The binding site on this target, the phosphatase-like domain of a beta-lactamase hydrolase-like protein from Rhodobacterales, poses a mixed chemical problem. Greasy patches, exposed loop backbone and charged side chains lie close together, and a binder must bury the first without stranding the others. Every structure and binding outcome here is an in silico prediction, not a measurement.

Target sequence: MHQESTMDFNRINDRLTVSGQITPEEIAILAEKGFTTIIDNRPDAEIGPEHGSETMAAAAQEAGLAFAYLPIVPGQFTPDLIAEMGRLIDEAEGPVYAYCRSGTRSTTAWALSRAGNLAPEEILKQAAGAGYDLSAIAALLAR

Starting binder: NWDFYLYLFSYLFKKFRKEKEKKLKKLMKKLKKEPPKKSRRRRREQEELEKLLEEMEQGQMKFMAKFAPLVERLRRRARRAA

The predicted pose of the binder on its target:
């Protein structure tokens, strides 16, 4: 039996695409598509070692991609974490691919990192275009 | 201020979901110590883990929706006091 891993490109904008959990094989595909940086927002405590940060970092290294492990525990969006997420996206050499379990935490962290730089309506529009409804946090996006 | 609201949210949400975190830790510990071969019990535990993680993510968004009006009220009071 063969199940093909389908990569759903939930593109936020030209700099960032998000998704749920990916596999080491999918990292090689991301390199072929021109991504330069992987951000792993999935805490190792949520997943077995087959998809843990060490395994994914090794796959990224083999594919020539930069890799950052920035775990987001559900609901723990501290200013330091948000600043680091923004820094990783802004300083990347090219397009960034971020993932967590479903992509929601990655998208939320990105959205909060844009507060004060983009209008809340624009942030929500970009998230919605990628399939993520963040309207409930609009008050937190106003800075 | 904005940083304060992020810290407050993180703190309140963590207290809100404390029981689910305990269950998550127990499930992950059990799954890490089980033999690598698949079984009906291992499959059910994996499904339980996925359901728990989905519930925690959905809880994040629901809690944020309840938190947002509080932030708006606190900001209005701070502006009037300044």
């Amino acid at each position: 039996m063969h199940q093909e891993s389908t990569m759903d490109f939930n593109r936020i904008n030209d700099r960032l695409t998000v998704s749920g959990q990916i596999t080491p094989e999918e990292i090689a595909i991301l390199a072929e598509k021109g991504f330069t940086t992987i951000i792993d927002n999935r805490p190792d405590a949520e997943i077995g070692p087959e998809h843990g940060s060490e395994t994914m970092a090794a796959a990224a290294q083999e594919a020539g991609l930069a890799f950052a492990y920035l775990p987001i525990v559900p609901g723990q969006f501290t200013p330091d974490l948000i600043a680091e997420m923004g820094r990783l996206i802004d300083e990347a050499e090219g397009p960034v691919y971020a993932y967590c379990r479903s992509g929601t935490r990655s998208t939320t962290a990105w959205a909060l990192s844009r507060a004060g730089n983009l209008a809340p309506e624009e942030i929500l529009k970009q998230a919605a275009g990628a399939g993520y409804d963040l309207s409930a946090i609009a008050a937190l996006l106003a800075r | 201020n904005w940083d304060f609201y992020l810290y407050l949210f993180s703190y309140l949400f963590k207290k809100f979901r404390k029981e689910k975190e305990k269950k998550l830790k127990k499930l992950m510990k059990k799954l890490k110590k089980e033999p690598p071969k698949k079984s009906r019990r291992r499959r059910r535990e994996q499904e339980e883990l996925e359901k728990l993680l989905e519930e925690m993510e959905q809880g994040q968004m629901k809690f944020m929706a309840k938190f947002a009006p509080l932030v708006e009220r606190l900001r209005r009071r701070a502006r009037r006091a300044a």

The 82-residue minibinder lays two helices across the site. A script chooses the substitutions, and each design is built on the running best, at first the starting sequence. Substituted residues are always the binder's, and the partners they touch are the target's.

Design 1 carries F9A, F13H, K14L and Q60N. Phe9 and Phe13 cover the target's Gly75, Phe13 also meets Pro74, and Lys14 grazes Gln76. Gln60 lies against Gly75 and Phe77 and hydrogen-bonds to the Gly75 backbone. The set renders the binder far less potent in the prediction, with no reliable pose. Stripping cover from this loop may be responsible, but no substitution is isolated.

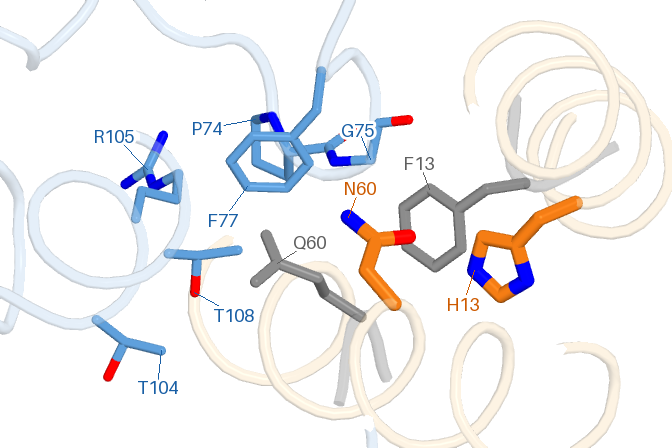
Q60N and F13H near the target's Pro74, Gly75 and Phe77, with old side chains gray, new ones orange and target residues blue. Dashes in these pictures mark polar contacts in a single prediction; the text counts only contacts that most of the models share.

Design 2 tries L53T, at a leucine resting against the target's Glu46 and Arg101. Introduce it and predicted binding shows no real shift, so Leu53 stays. Threonine keeps both contacts, suggesting that a smaller side chain suffices here.

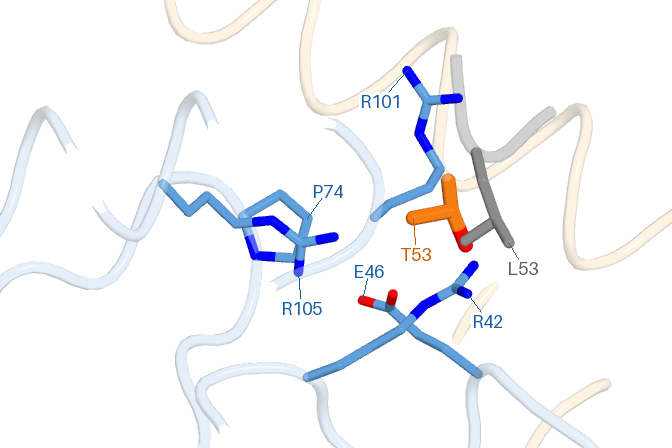
L53T beside the target's Glu46 and Arg101.

Design 3 combines D3V, Y5S, Y7I and E57G. Asp3 and Tyr7 touch the target's Pro79, Tyr7 also touches Thr78, and Tyr5 has no regular partner. Glu57 forms salt bridges with Arg101 and Arg105 and a hydrogen bond with Ser102. Relative to the running best, these changes seem to strongly disfavor the modelled complex, and no dependable pose emerges. Glycine removes the carboxylate and tends to loosen helices, making E57G a plausible but unproven cause.

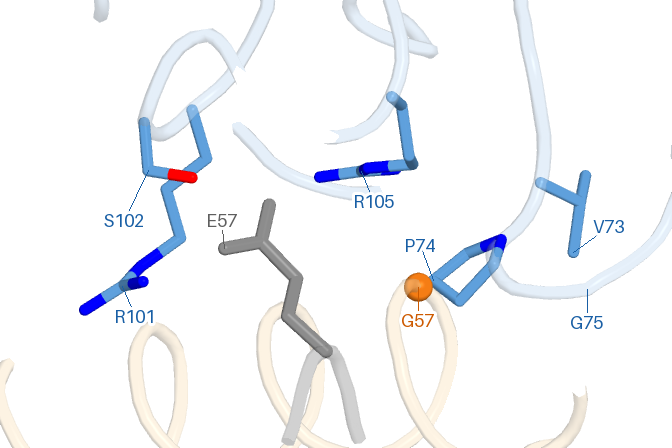
E57G, laid onto the earlier design's pose, near the target's Arg101, Ser102 and Arg105.

Design 4 makes F9Y, K14E, M61L and M64K. Phe9 covers the target's Gly75, Lys14 brushes Gln76, Met61 meets Thr104, and Met64 sits against Phe77 and Ile137. Predicted verdict: a large loss, without a credible pose. Burying a lysine between nonpolar residues could be costly, though the other changes may contribute.

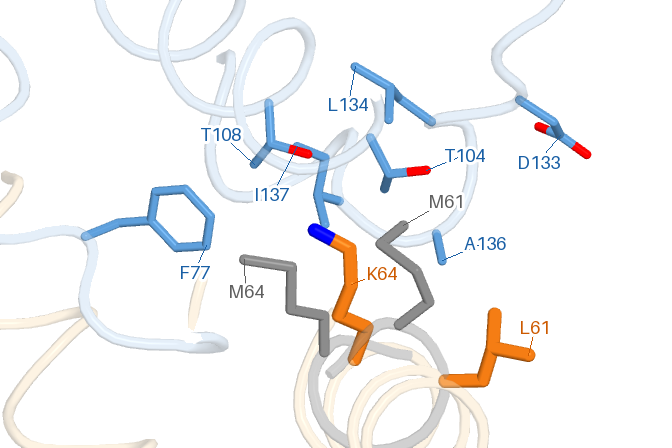
M64K and M61L, laid onto the earlier design's pose, near the target's Phe77, Thr104 and Ile137.

Design 5 brings K14E, L53Y, A65E and R75A. Lys14 and Ala65 just reach the target's Gln76 and Ala136, respectively, Leu53 contacts Glu46 and Arg101, and Arg75 hydrogen-bonds to the backbone of Ala139 and Ala142. It seems that this set is very unfavorable to predicted binding. With no trustworthy pose, crowding by tyrosine and the loss of the arginine's bonds remain guesses.

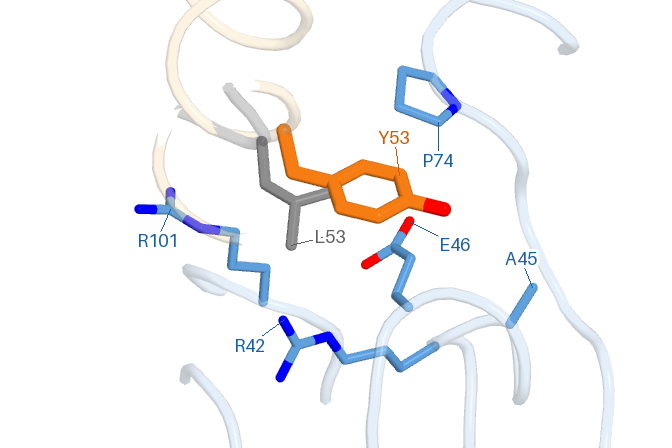
L53Y beside the target's Glu46 and Arg101.

Design 6 has D3V, L6V, L53A and R75H. Asp3 and Leu6 touch the target's Pro79, and Leu6 also reaches Leu112. Leu53 meets Glu46 and Arg101, and Arg75 bonds to the Ala139 and Ala142 backbone. As a result of these substitutions, much predicted affinity is lost, and the binder finds no convincing placement. Shorter side chains may leave gaps in several places at once.

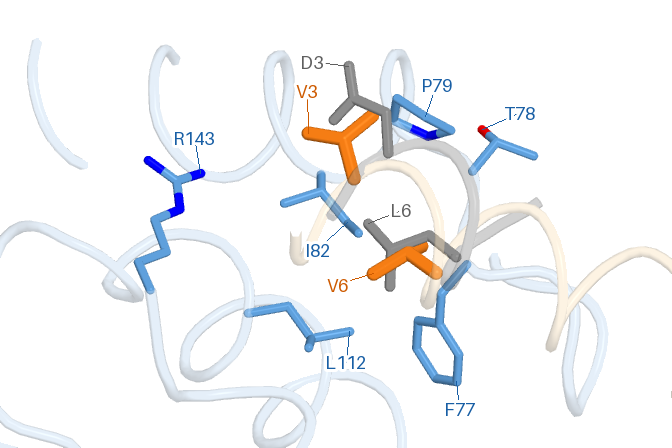
L6V and D3V near the target's Pro79, Ile82 and Leu112.

Design 7 tests W2Y. Trp2 nestles against the target's Leu112, Ala115 and Arg143 and hydrogen-bonds to the Leu140 backbone. The substitution renders the binder less potent in the model. Tyrosine keeps the hydrogen bond and its other partners but loses Leu112, and a new contact from binder Met61 to target Leu134 does not compensate. The broader indole probably fills this pocket better.

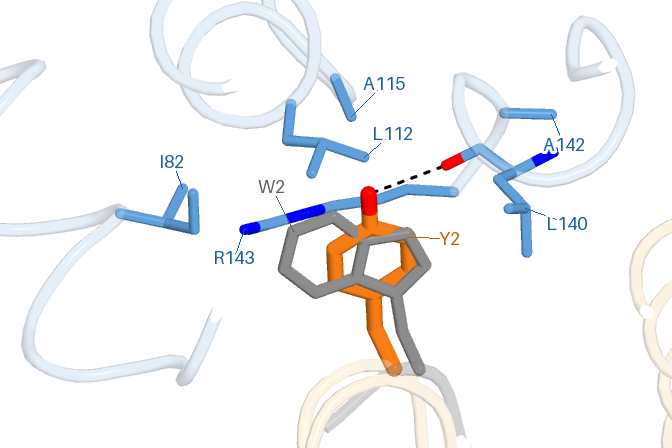
W2Y among the target's Leu112, Ala115, Leu140 and Arg143.

Design 8 tests S10L, at a serine hydrogen-bonded to the backbone of the target's Phe77. Introduce it and what you get is a steep decline in predicted binding, with no reliable pose. Leucine has no hydroxyl to offer, and its bulk may also push the helix off the loop.

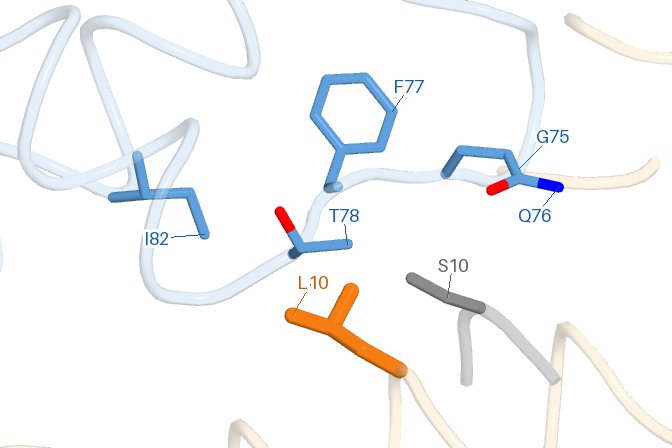
S10L near the target's Gln76, Phe77 and Thr78.

Design 9 joins Y7M, K14L, F67H and R75H. Tyr7 lies over the target's Thr78 and Pro79, Lys14 skims Gln76, Phe67 skims Leu140, and Arg75 bonds to the Ala139 and Ala142 backbone. Relative to the running best, the group seems to heavily disfavor complex formation in the model, leaving the pose undetermined. Histidine may be too short to replace arginine's bonds, although it is not tested alone.

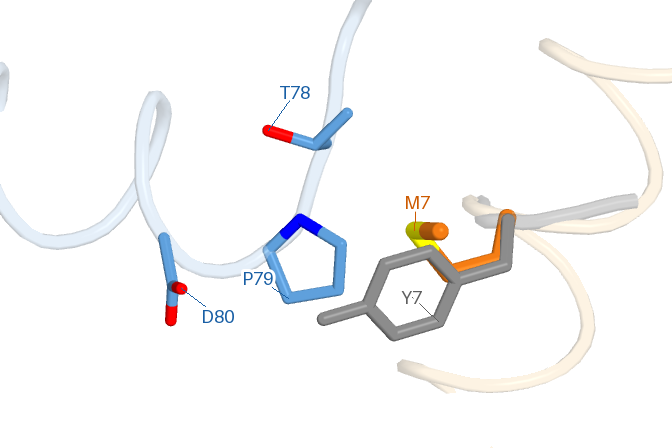
Y7M beside the target's Thr78 and Pro79.

Design 10 carries L6M, R42Y, L53V and Q60M. Leu6 touches the target's Pro79 and Leu112, binder Arg42 has no lasting partner, and Leu53 meets Glu46 and Arg101. Gln60 contacts Gly75 and Phe77, with a hydrogen bond to the Gly75 backbone. Predicted verdict: a gain, and all four enter the running best.

Met6 adds the target's Ile82, Tyr42 grazes target Glu50, and Val53 keeps leucine's partners. Met60 gives up the hydrogen bond but adds Pro74 and Arg105. Binder Trp2 also gains Ile82, and binder Ala68 gains Ile137. Flexible methionines may fill the uneven surface more completely, though the credit belongs to the set.

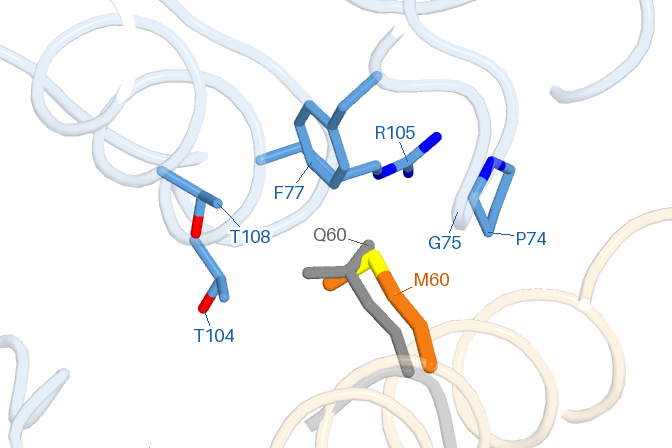
Q60M among the target's Pro74, Gly75, Phe77 and Arg105.

Design 11 makes M6A, M28H, V53L and R75F. Met6 contacts the target's Pro79, Ile82 and Leu112, Met28 spans Ala45, Glu46 and Ile47, Val53 meets Glu46 and Arg101, and Arg75 bonds to the Ala139 and Ala142 backbone. It seems that the combination is highly unfavorable to modelled binding, and no firm pose results. Leu53 was accommodated earlier, so suspicion falls more on the other three.

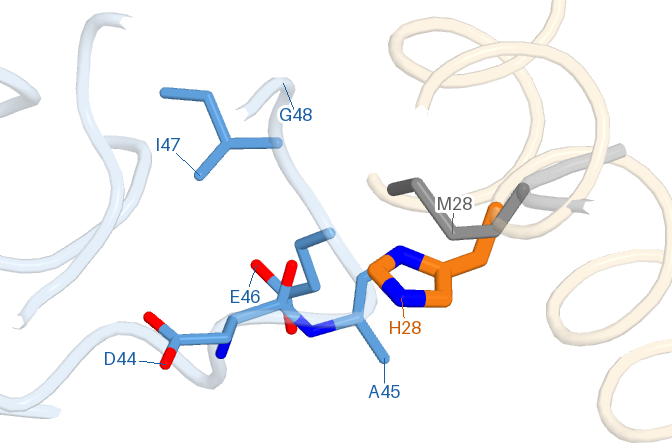
M28H beside the target's Ala45, Glu46 and Ile47.

Design 12 tries L49I, at a leucine leaning on the target's Glu46. As a result, predicted affinity is gained, and this becomes the running best. Ile49 keeps the same partner, while binder Gln46 now touches the target's Ile47 and hydrogen-bonds to the backbone of Glu46 and Gly48. The β-branched side chain may help indirectly, by adjusting how the helix meets that stretch.

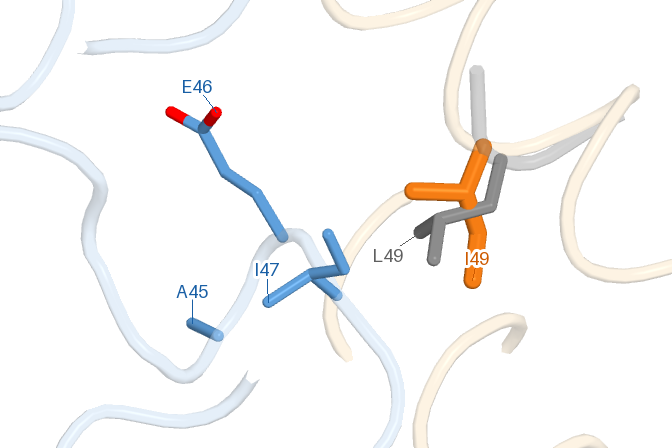
L49I near the target's Ala45, Glu46 and Ile47.

Design 13 tests A65G, at an alanine only just touching the target's Ala136. It renders the binder neither more nor less potent in the prediction, and Ala65 stays. Glycine brushes Ala136 and Ile137, so the methyl group apparently contributes little.

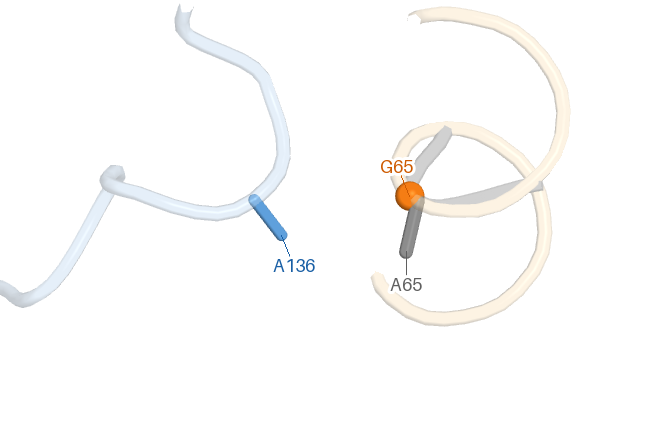
A65G beside the target's Ala136.

Design 14 combines Y7N, K51R, E54K and G59E. Tyr7 covers the target's Thr78 and Pro79, and Glu54 lies against Arg101, while Lys51 and Gly59 have no regular partners. Introduce these and predicted binding improves, so all four are carried forward.

Asn7 keeps only Pro79, Lys54 still meets Arg101, and Arg51 and Glu59 remain free. Binder Lys37 gains a contact with target Glu50, while binder Asp3 loses a salt bridge it had acquired with Arg143. The contacts do not explain the gain, although replacing glycine might steady the helix.

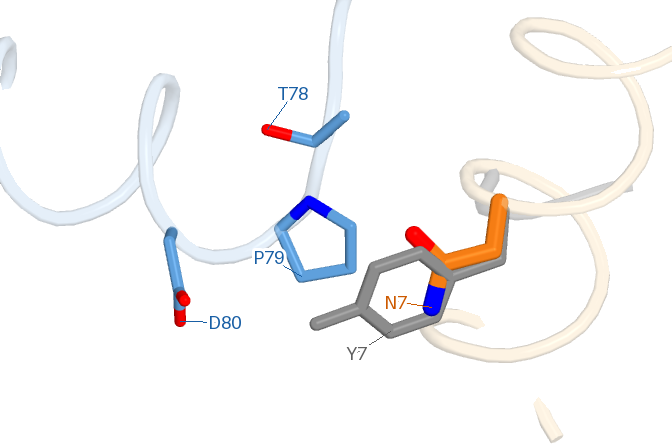
Y7N beside the target's Thr78 and Pro79.

Design 15 brings V53R, V71A, E72P and R75K. Val53 meets the target's Glu46 and Arg101, Val71 touches Leu140, Glu72 grazes Ala139, and Arg75 bonds to the Ala139 and Ala142 backbone. Relative to the running best, they seem to strongly disfavor the predicted complex. Arg53 keeps valine's partners but puts positive charge near target Arg42. Ala71 hardly reaches Leu140, and Pro72 and Lys75 make no steady contact. Repulsion and a proline-disrupted helix could both contribute.

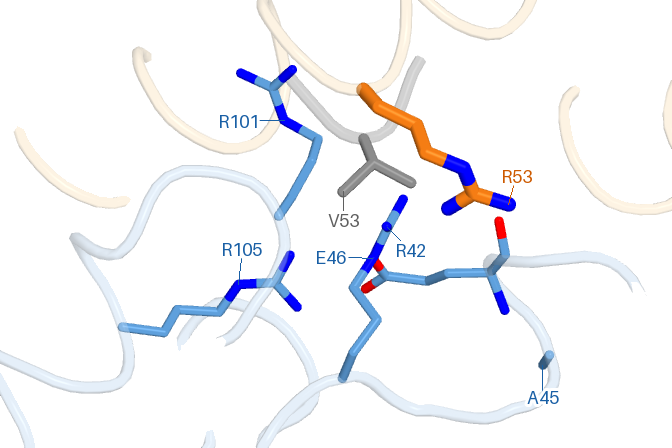
V53R near the target's Arg42, Glu46 and Arg101.

Design 16 has K37T, E50K, K54R and A68S. Lys37 touches the target's Glu50, while the binder's own Glu50 forms a salt bridge with target Arg42. Binder Glu50 and Lys54 both contact Arg101, and Ala68 meets Ile137 and Leu140. Predicted verdict: a loss. Thr37 and Lys50 disengage, and Arg54 keeps Arg101. Ser68 retains Ile137 but trades Leu140 for hydrogen bonds to the Ala136 and Ala139 backbone. Reversing a charge that paired with arginine is one likely cost.

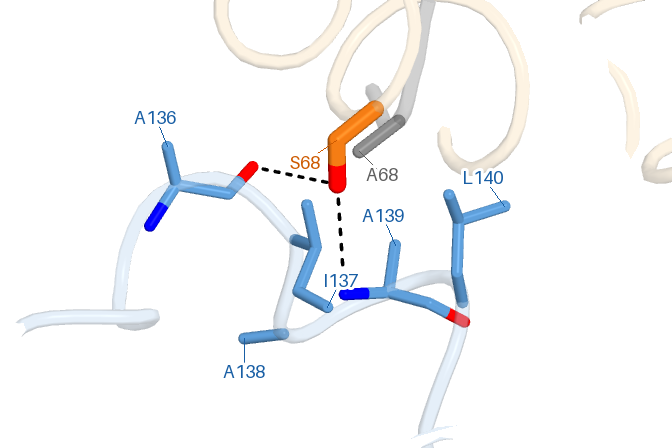
A68S near the target's Ala136, Ile137, Ala139 and Leu140.

Design 17 joins R17A, L31Y, M60Y and E72D. Arg17 now rests on the target's Val73 and hydrogen-bonds to the Pro74 backbone, and Met60 contacts Pro74, Gly75, Phe77 and Arg105. Leu31 brushes Gly48 and Pro49, and Glu72 brushes Ala139. It seems that this set is unfavorable to predicted binding. Tyr60 keeps methionine's partners and adds a hydrogen bond to Thr108, and Asp72 still grazes Ala139. However, Ala17 and Tyr31 lose touch, and binder Met61 leaves Thr104. Those losses may outweigh the new bond.

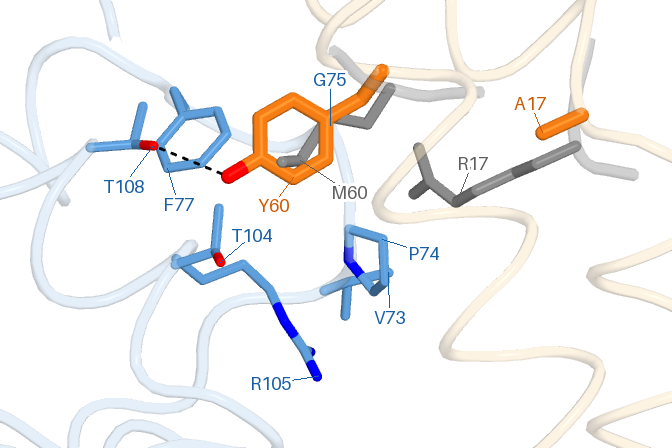
M60Y and R17A near the target's Val73, Pro74, Phe77 and Thr108.

Design 18 carries F9Y, Q46L, L52V and E57D. Phe9 covers the target's Gly75, Gln46 touches Ile47 and bonds to the Glu46 and Gly48 backbone, and Leu52 is unengaged. Glu57 holds Arg101, Ser102 and Arg105. As a result of the four changes, predicted affinity is lost. Tyr9 and Val52 behave much as before, but Leu46 cannot replace the amide's bonds. Asp57 keeps both salt bridges yet loses the close packing and the Ser102 bond, suggesting that reach matters as well as charge.

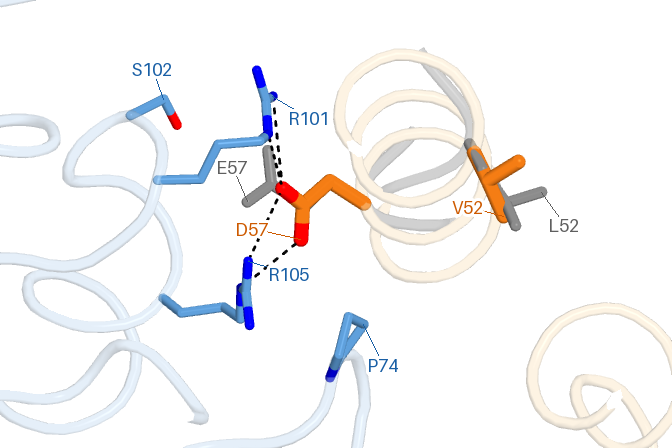
E57D and L52V near the target's Arg101, Ser102 and Arg105.

Design 19 makes W2A, M28N, E50D and M60T. Trp2 sits among the target's Ile82, Leu112, Ala115 and Arg143 and bonds to the Leu140 backbone, while Met28 spans Ala45 to Ile47. Binder Glu50 engages target Arg42 and Arg101, and Met60 meets Pro74, Gly75, Phe77 and Arg105. The set renders the binder far less potent in the model. Ala2 only grazes Arg143, and Thr60 retains just Gly75, though Asp50 keeps its partners. New hydrogen bonds from Asn28 and Thr60 to target backbone probably cannot repay so much lost packing.

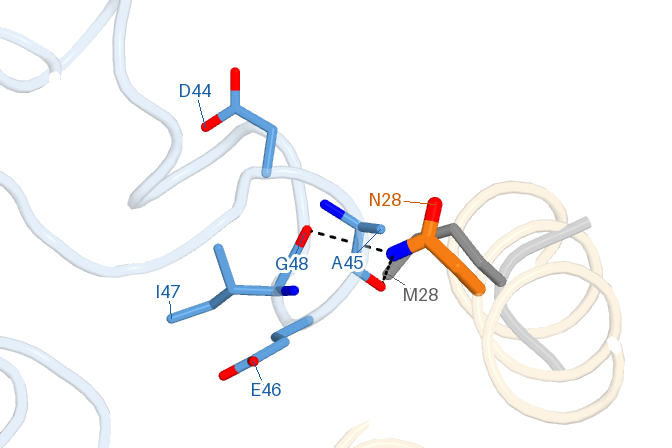
M28N beside the target's Ala45, Glu46 and Ile47.

The overall best is design 14, which carries L6M, Y7N, R42Y, L49I, K51R, L53V, E54K, G59E and Q60M. It is predicted to bind far better than the start, with a confidently modelled interface.

Final binder: NWDFYMNLFSYLFKKFRKEKEKKLKKLMKKLKKEPPKKSRRYRREQEEIERLVKEMEQEMMKFMAKFAPLVERLRRRARRAA

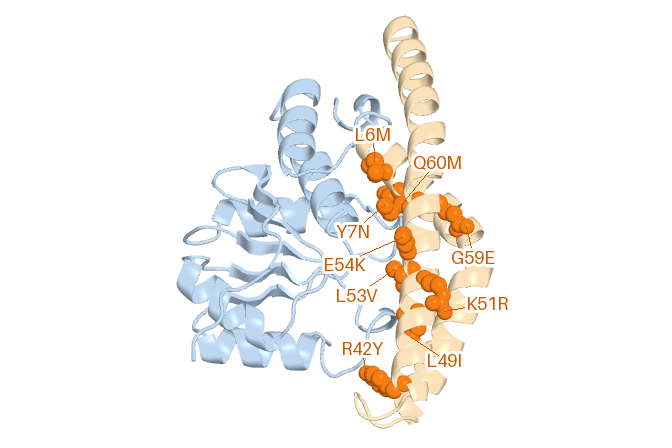
The whole final complex, with the target pale blue, the binder pale orange and side chains that differ from the start as orange spheres.

For this target, the predictions favor broad nonpolar cover with a few precise polar contacts. Single substitutions give the firmest guidance on binder positions: tryptophan at 2 for the pocket around the target's Leu112, serine at 10 for its Phe77 backbone, and isoleucine over leucine at 49. A compact side chain suffices at 53.

Contacts and grouped substitutions suggest the rest. The predictions favor methionines at binder positions 6, 28, 60 and 64, aromatic rings at 9 and 13 over the target's Gly75 loop, and nonpolar residues at 68 and 71 against its Leu140. They also favor acids at binder positions 50 and 57, facing the target's arginines, and Arg17, Gln46 and Arg75 reaching its exposed backbone. They argue against bulk at 10, shrinking the nonpolar anchors, positive charge at 50, 53 or 64, and proline within the second helix.